Minibinder variants against Desulfurella 2-C-methyl-D-erythritol 4-phosphate cytidylyltransferase

The target is 2-C-methyl-D-erythritol 4-phosphate cytidylyltransferase from Desulfurella, and the sequence shown may be one domain of it. The binder is a 67-residue minibinder.

Target sequence: MRTAIITAAGSGSRFGAKKQFEKLNNKLVIDYSVEFFNALGFDIIITVPKEDVDFVQERFSFAKVVEGSIERFFSVYNGLKLVSDDIVLIHDAVRPILNKEKILELLNKVYEKKSAILAIKCTDTLKFVQDDYIKFTIKRDSIFCAQTPQGFDAKLLKIAFNKALNDNLIFTDEASLWEHYISSVAIVEGYRYNIKITTKEDLKLASCILNNDIVL

Starting binder, the first template: GPTHKEQFEDQSRTALLRNVQANIAETQRQIARGPSDALYAELAELERQARILIETLEQRAREYAAR

Predicted structure:
Amino acid sequence: MRTAIITAAGSGSRFGAKKQFEKLNNKLVIDYSVEFFNALGFDIIITVPKEDVDFVQERFSFAKVVEGSIERFFSVYNGLKLVSDDIVLIHDAVRPILNKEKILELLNKVYEKKSAILAIKCTDTLKFVQDDYIKFTIKRDSIFCAQTPQGFDAKLLKIAFNKALNDNLIFTDEASLWEHYISSVAIVEGYRYNIKITTKEDLKLASCILNNDIVL
Amino acid sequence: GPTHKEQFEDQSRTALLRNVQANIAETQRQIARGPSDALYAELAELERQARILIETLEQRAREYAAR
């Protein structure tokens, strides 16, 4: 019925290690995402660096583990080729704090609209910067920050990917790909604690959230 | 042609330009309904932002063609 593609193909060069495999409390960062979607009954596809395929496949025997790419776009495509379900959710492994009610709301929206993503309203003033100087302040009303999971009709998403490949284009997320080739993307209100781990400080914050220092 | 990083940057600039142009059109509609100094100032700032974005995209396109 539905597949989750969990993207974990990052090399971690800036972080100094592969973020998806860092310890977070008693588990690896990737474990939170994989176990969450498995518990919800999703078919699981995990994209990882080539050298990590055997390790991750042994860890998650119920999942399909495939080689990803240095570019997230191609990692998702490699997973998407294996999807046989009607609906696919695409999720960054380095967002380990998932919310069941938001995932179910997202699924309902995808059933209704064929595409939807989690997004939160941006609260900081946004600046356009060029050559290390602010050029102007961006008008912020109606500006949202995209999160994952992002959900789509799988057949239509495959069509969008194939069109992008034919045009030699890549996109930063699947919503922008869908917007370009298919139609509008709906939103579901996301949540502030759906943080993406990009620094070692983010691991500490994620640990605090998971240890019930903040209501989830 | 552009690198993947350059593609992402240009996609972001193009999306921002479309947003600025939509705000120009809305501000022009507001002026048509009731002009004010505040609305004219807003329009002038939006037009400045659009020029910066357009000039940047055009310069980058020329650089790609020269490669």

Structures and outcomes here are alike computed, not measured: the effect of each swap was inferred from how a structure prediction model rated the interface.

1. Annotation // E42D/T56R // probably a worse binder. The template stayed as it was. Both positions are on the binder's helix 2. In the template, Glu42 formed a salt bridge with target Lys139, and Thr56 hydrogen-bonded to target Gln130. The mutant's pose was too uncertain to say what replaced those contacts. Asp keeps the negative charge but is shorter than Glu, so it may have reached the lysine less well; the share of T56R in the loss is unknown.

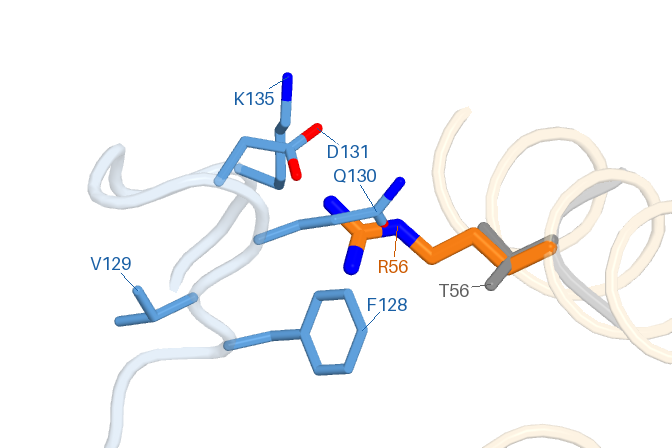
Close-up of T56R, laid onto the earlier design's pose, near target Gln130 and Lys135, with the old side chain gray, the new one orange and the target's residues blue. Each close-up shows one of several predicted models, with close polar atoms joined by dashes; the description keeps to bonds found in a majority of the models.

2. In terms of binding the target, N19Y presumably made the binder superior to the template, and it was carried forward. Residue 19 is on helix 1, facing the target loop that runs from Ile138 to Ile143. The original Asn19 had no steady contact there. Tyr19 hydrogen-bonded to the backbone of target Lys139 and lay against the side chains of Lys139 and Ile143. As this was a single swap, the predicted gain belongs to it, probably because tyrosine offers both a broad ring and a polar hydroxyl.

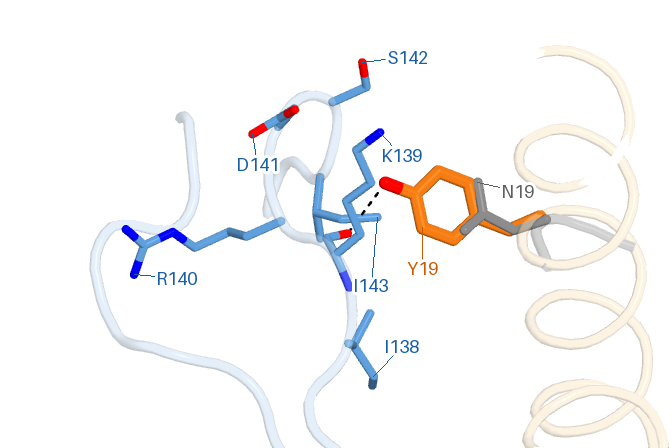
Close-up of N19Y beside target Lys139 and Ile143.

3. When Q49F was introduced, what the model predicted was much looser binding, so the N19Y template was kept. Gln49, on helix 2, rested against target Phe136 on a strand. With Phe49 the pose was no longer reliable, so the new contacts can't be read. A plausible reason is that the bulky, nonpolar ring was a poor replacement for a slim, polar side chain, even with an aromatic neighbor on the target.

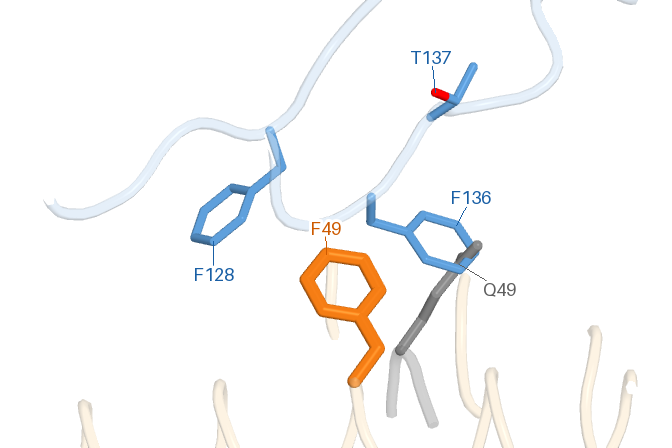
Close-up of Q49F near target Phe128, Phe136 and Thr137.

4. Annotation // Q49Y // probably a much worse binder. The template did not change. This mutant tested the same spot against target Phe136 with a ring that also carries a hydroxyl. Again the predicted pose could not be trusted. Adding a polar group to the ring did not rescue the position, which suggests that the size of an aromatic side chain was itself a problem here.

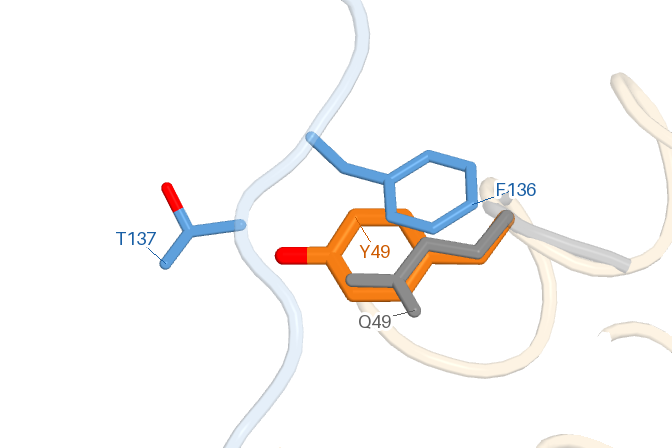
Close-up of Q49Y near target Phe136 and Thr137.

5. In terms of binding the target, Q7T presumably made the binder inferior to the template, which was retained. Gln7, on helix 1, lay against target Leu169 and hydrogen-bonded to the backbone of target Ile170. Thr7 made no steady contact. Nearby, His4 also lost its hydrogen bond to target Glu71 and its packing on Glu71 and Ile170, while Arg13 gained a contact with target Phe128. Threonine is shorter than glutamine and probably could not reach the loop.

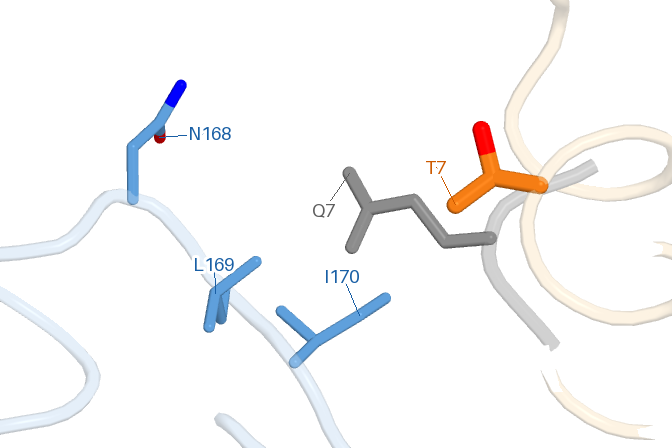
Close-up of Q7T near target Asn168, Leu169 and Ile170.

6. When Q7I/Q49A was introduced, the predicted result was much looser binding, and the template stood. The first swap removed the polar group that Gln7 used to bond the backbone of target Ile170; the second cut back the side chain resting on target Phe136. The mutant had no dependable pose, so neither loss could be followed in the model, and the two effects can't be separated.

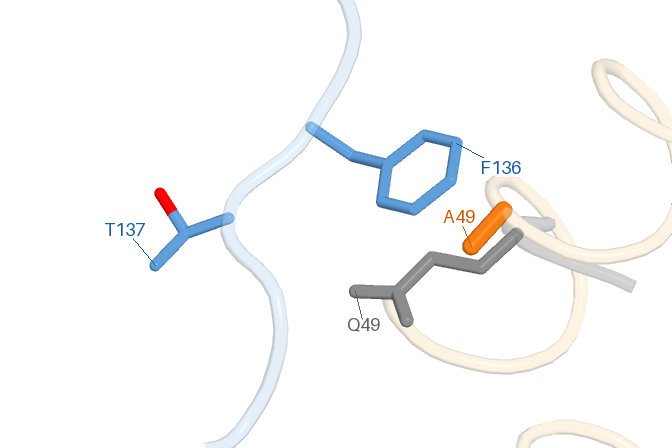
Close-up of Q49A near target Phe136 and Thr137.

7. Annotation // Y19V/Q49N // probably a much worse binder. It was not carried forward. Val19 lost every steady contact that Tyr19 had made with target Lys139 and Ile143, as might be expected of a small side chain with no polar group. Asn49 still touched target Phe136, but the neighboring Arg48 lost its hydrogen bond to the backbone of target Lys135. How much each swap cost is not known.

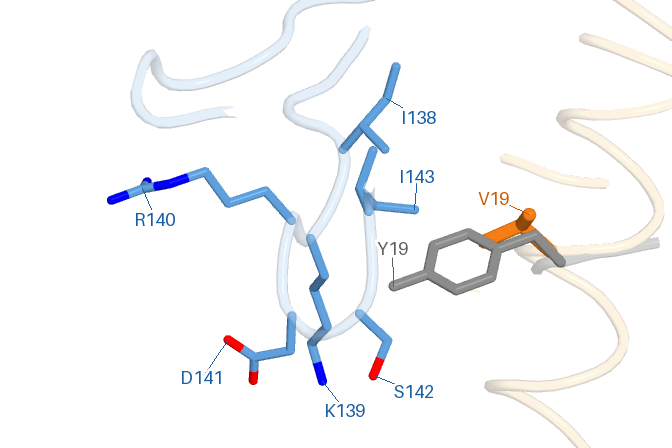
Close-up of Y19V near target Lys139 and Ile143.

8. In terms of binding the target, L16F/Q49N presumably made the binder far inferior to the template, which was kept. Leu16, on helix 1, sat among target Phe128, Phe136 and Ile138, a greasy patch. Phe16 is just as nonpolar but larger, and may have been too big for the space. The pose was not reliable enough to check this, and Q49N was present too, so the blame stays shared.

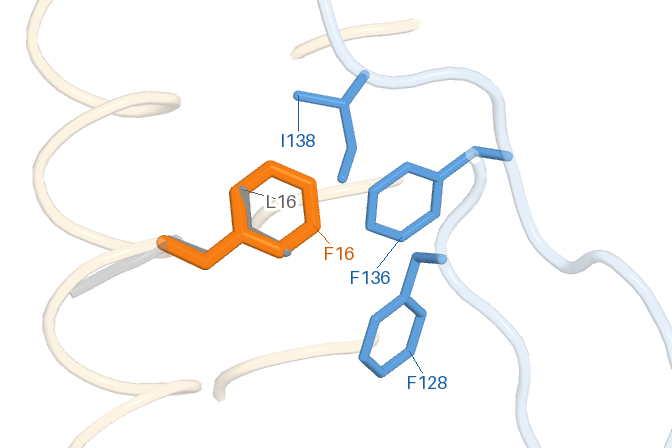
Close-up of L16F, laid onto the earlier design's pose, near target Phe128, Phe136 and Ile138.

9. When H4Y/T56V was introduced, the prediction was tighter binding, and this mutant became the template. His4, near the start of helix 1, had hydrogen-bonded to target Glu71 and packed on Glu71 and Ile170. Tyr4 gave up the hydrogen bond but added target Phe74 to its packing. On helix 2, Thr56 lost its hydrogen bond to target Gln130, and Val56 made only a marginal contact there. Gln7 gained a hydrogen bond to the backbone of target Asn168. The larger aromatic surface at position 4 may have helped, but the swaps were not tested apart.

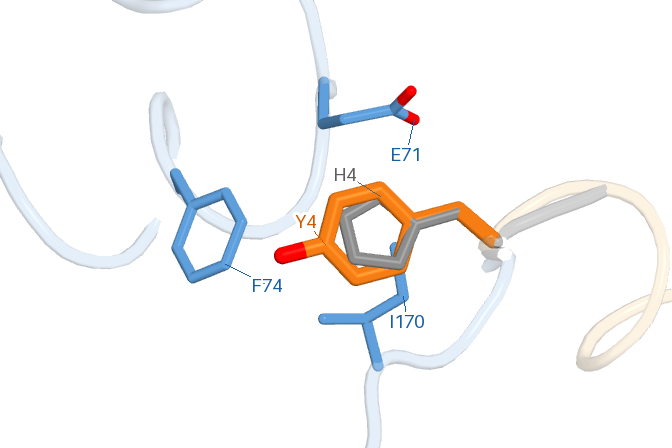
Close-up of H4Y near target Glu71, Phe74 and Ile170.

10. Annotation // R13I/R33E // probably a neutral change. The template was left alone. Both residues are on helix 1. Arg13 had only grazed target Phe128, and Ile13 had no steady contact; residue 33 touched nothing steadily before or after. Gln7 lost its bond to the backbone of target Asn168 and its packing on Leu169, yet the prediction hardly moved. The contacts don't explain why that loss went unpunished.

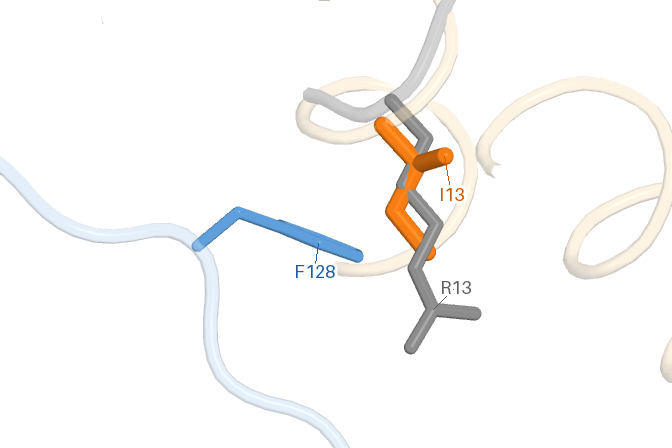
Close-up of R13I near target Phe128.

11. In terms of binding the target, Q11N/L53V presumably made the binder inferior to the template, which remained in place. Gln11, on helix 1, hydrogen-bonded to the backbone of target Ile170 and packed on Phe171; the shorter Asn11 held neither. On helix 2, Leu53 had touched target Phe128 and Phe136, while Val53 kept only Phe136. Ile52 and Val56 picked up contact with Phe128, and Ile52 with Lys135 as well, but Gln7 lost its listed contacts. Shortening two side chains at once probably opened gaps, though which mattered more is unclear.

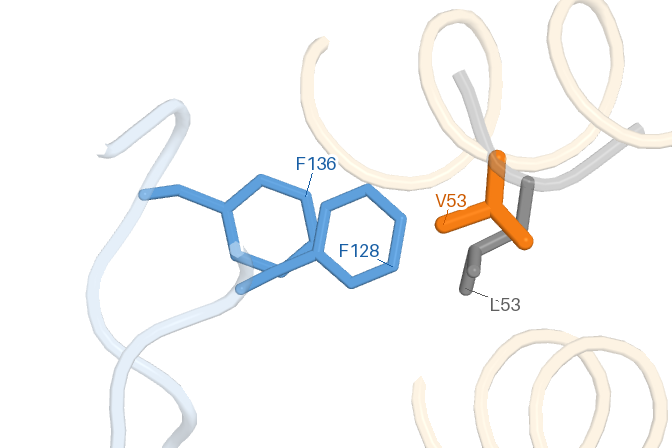
Close-up of L53V near target Phe128 and Phe136.

12. When N23H/E42P was introduced, the prediction was much looser binding, and the template was kept. Residue 23, on helix 1, only brushed target Lys139 both before and after. Pro42 lost the salt bridge that Glu42 had made with that same lysine. Gln11 also lost its packing on target Phe171, and Tyr19 its packing on Lys139. Proline carries no charge to pair with lysine, which probably contributed, but the two swaps came together.

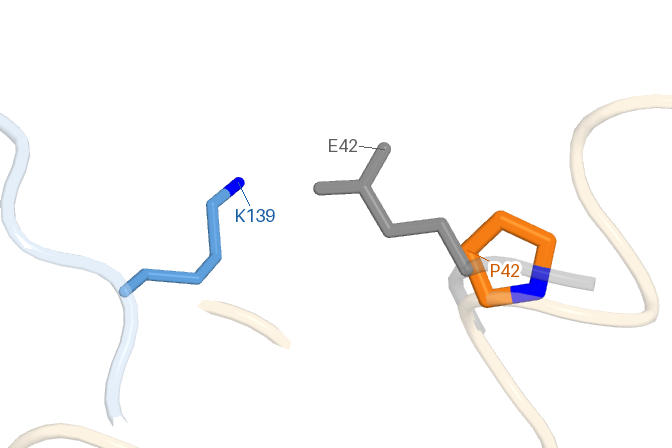
Close-up of E42P near target Lys139.

13. Annotation // Y4F/Q49N // probably a much worse binder. It was set aside. Phe4 kept all the packing of Tyr4, on target Glu71, Phe74 and Ile170. Asn49 still rested on target Phe136, but Arg48 again lost its hydrogen bond to the backbone of target Lys135. Since contacts at position 4 were unchanged, suspicion falls more on the shorter Asn49, without proof.

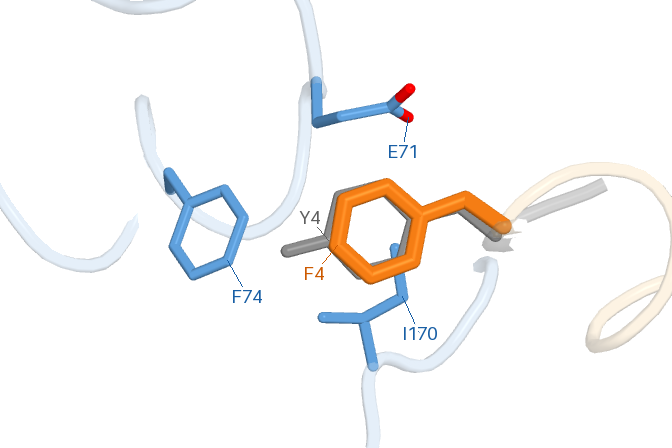
Close-up of Y4F near target Glu71, Phe74 and Ile170.

14. In terms of binding the target, Y19W/V56L presumably left the binder on par with the template, which was not replaced. Trp19 kept the hydrogen bond to the backbone of target Lys139 and the packing on Ile143, but traded the side chain of Lys139 for Asp141. Leu56 moved from a faint touch on target Gln130 to packing on Phe128. Tryptophan, like tyrosine, is a large aromatic residue with a polar group, which probably explains why the loop contacts largely survived.

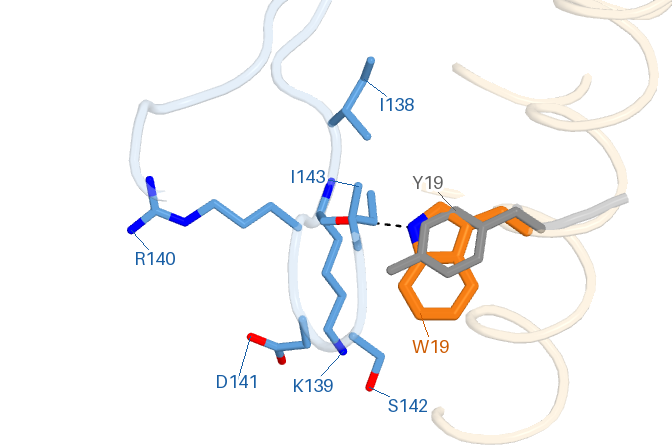
Close-up of Y19W near target Lys139, Asp141 and Ile143.

15. When Y19M/Q49I was introduced, the model predicted much looser binding, so the template was unchanged. Met19 merely grazed target Ile138 and Ile143, and the hydrogen bond to the backbone of Lys139 was gone. Ile49 still packed on target Phe136. Methionine has neither ring nor hydroxyl, a likely handicap at position 19, but the nonpolar Ile49 may have cost as much or more.

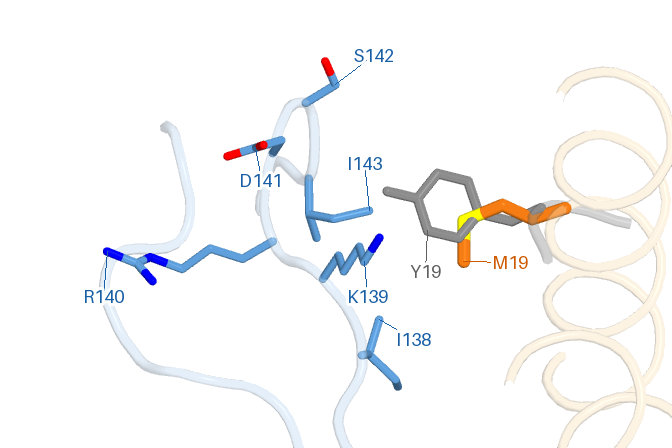
Close-up of Y19M near target Ile138, Lys139 and Ile143.

16. Annotation // F8L/Y40D // probably a better binder. This mutant became the template. Leu8, on helix 1, packed on target Ile170, Phe171 and Thr172, exactly as Phe8 had. Residue 40, on helix 2, made no steady contact with the target as either Tyr or Asp. The contacts therefore don't explain the predicted gain, and it can't be assigned to either swap.

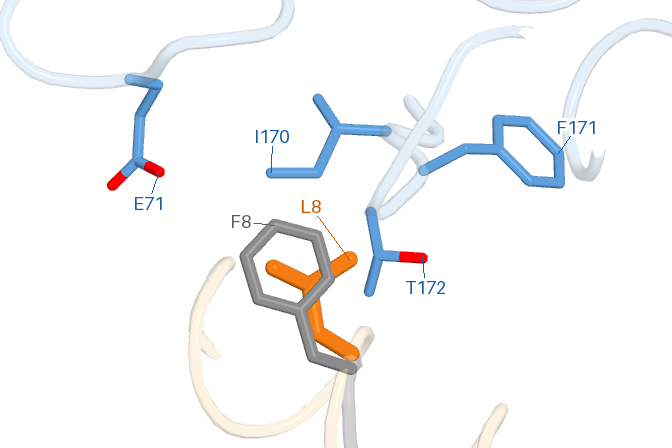
Close-up of F8L near target Ile170, Phe171 and Thr172.

17. In terms of binding the target, Q49M/L53M presumably made the binder far inferior to the template. Gln49 had packed on target Phe136 and hydrogen-bonded to the backbone of Thr137; Met49 kept only the packing, having no group suited to that bond. Met53 held on to Phe136 but lost Phe128. Farther off, Tyr19 lost its bond to the backbone of target Lys139 and its packing there, and Glu42 lost its salt bridge. The swaps' separate costs are unknown.

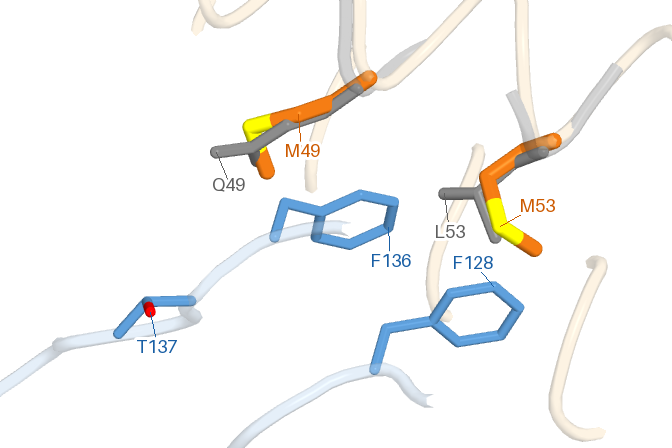
Close-up of Q49M/L53M near target Phe128, Phe136 and Thr137.

The best design overall was therefore the template from mutant 16, carrying H4Y, F8L, N19Y, Y40D and T56V. It was predicted to bind far better than the starting binder, with a confidently modelled interface.

Final binder: GPTYKEQLEDQSRTALLRYVQANIAETQRQIARGPSDALDAELAELERQARILIEVLEQRAREYAAR

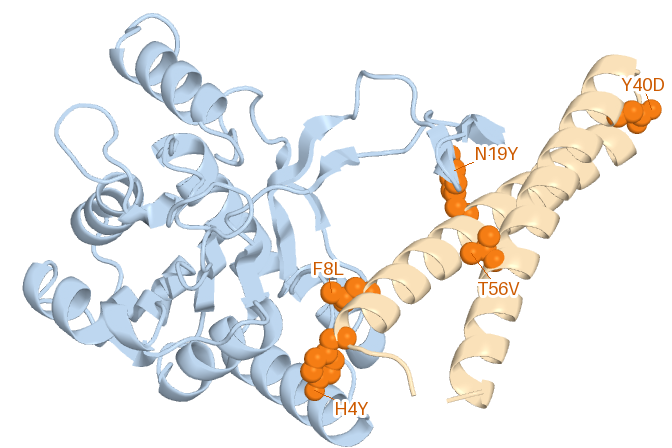
The whole final complex, with the target pale blue, the binder pale orange and the side chains that differ from the start shown as orange spheres.

What this target wants, as far as the predictions go, is two helices that combine greasy packing with well-placed polar groups. On helix 1, they favor Gln7 and Gln11, long polar side chains that bond to the backbone of the target's 168–171 loop; Q7T alone was predicted to be worse. Position 4 seems to suit a large aromatic and position 8 a nonpolar side chain, although the gains there came with other swaps. Position 19 favors a large aromatic with a polar group: Tyr was a clear predicted gain, Trp held level alongside V56L, and Val and Met appeared only in poor pairs.

On helix 2, Gln49 is the residue to leave alone. Phe and Tyr each failed there in the predictions on their own, and every pair that changed it fared far worse. Glu42 looks useful opposite target Lys139, and Leu16 and Leu53 fill the greasy patch around Phe128 and Phe136, but these three were only ever changed in pairs. Arg48 and Ile52 also make contacts and were never varied. Position 56 appears tolerant of small or medium nonpolar side chains. The predictions advise against shortening the glutamines, putting rings at position 49, or giving up the acid at position 42.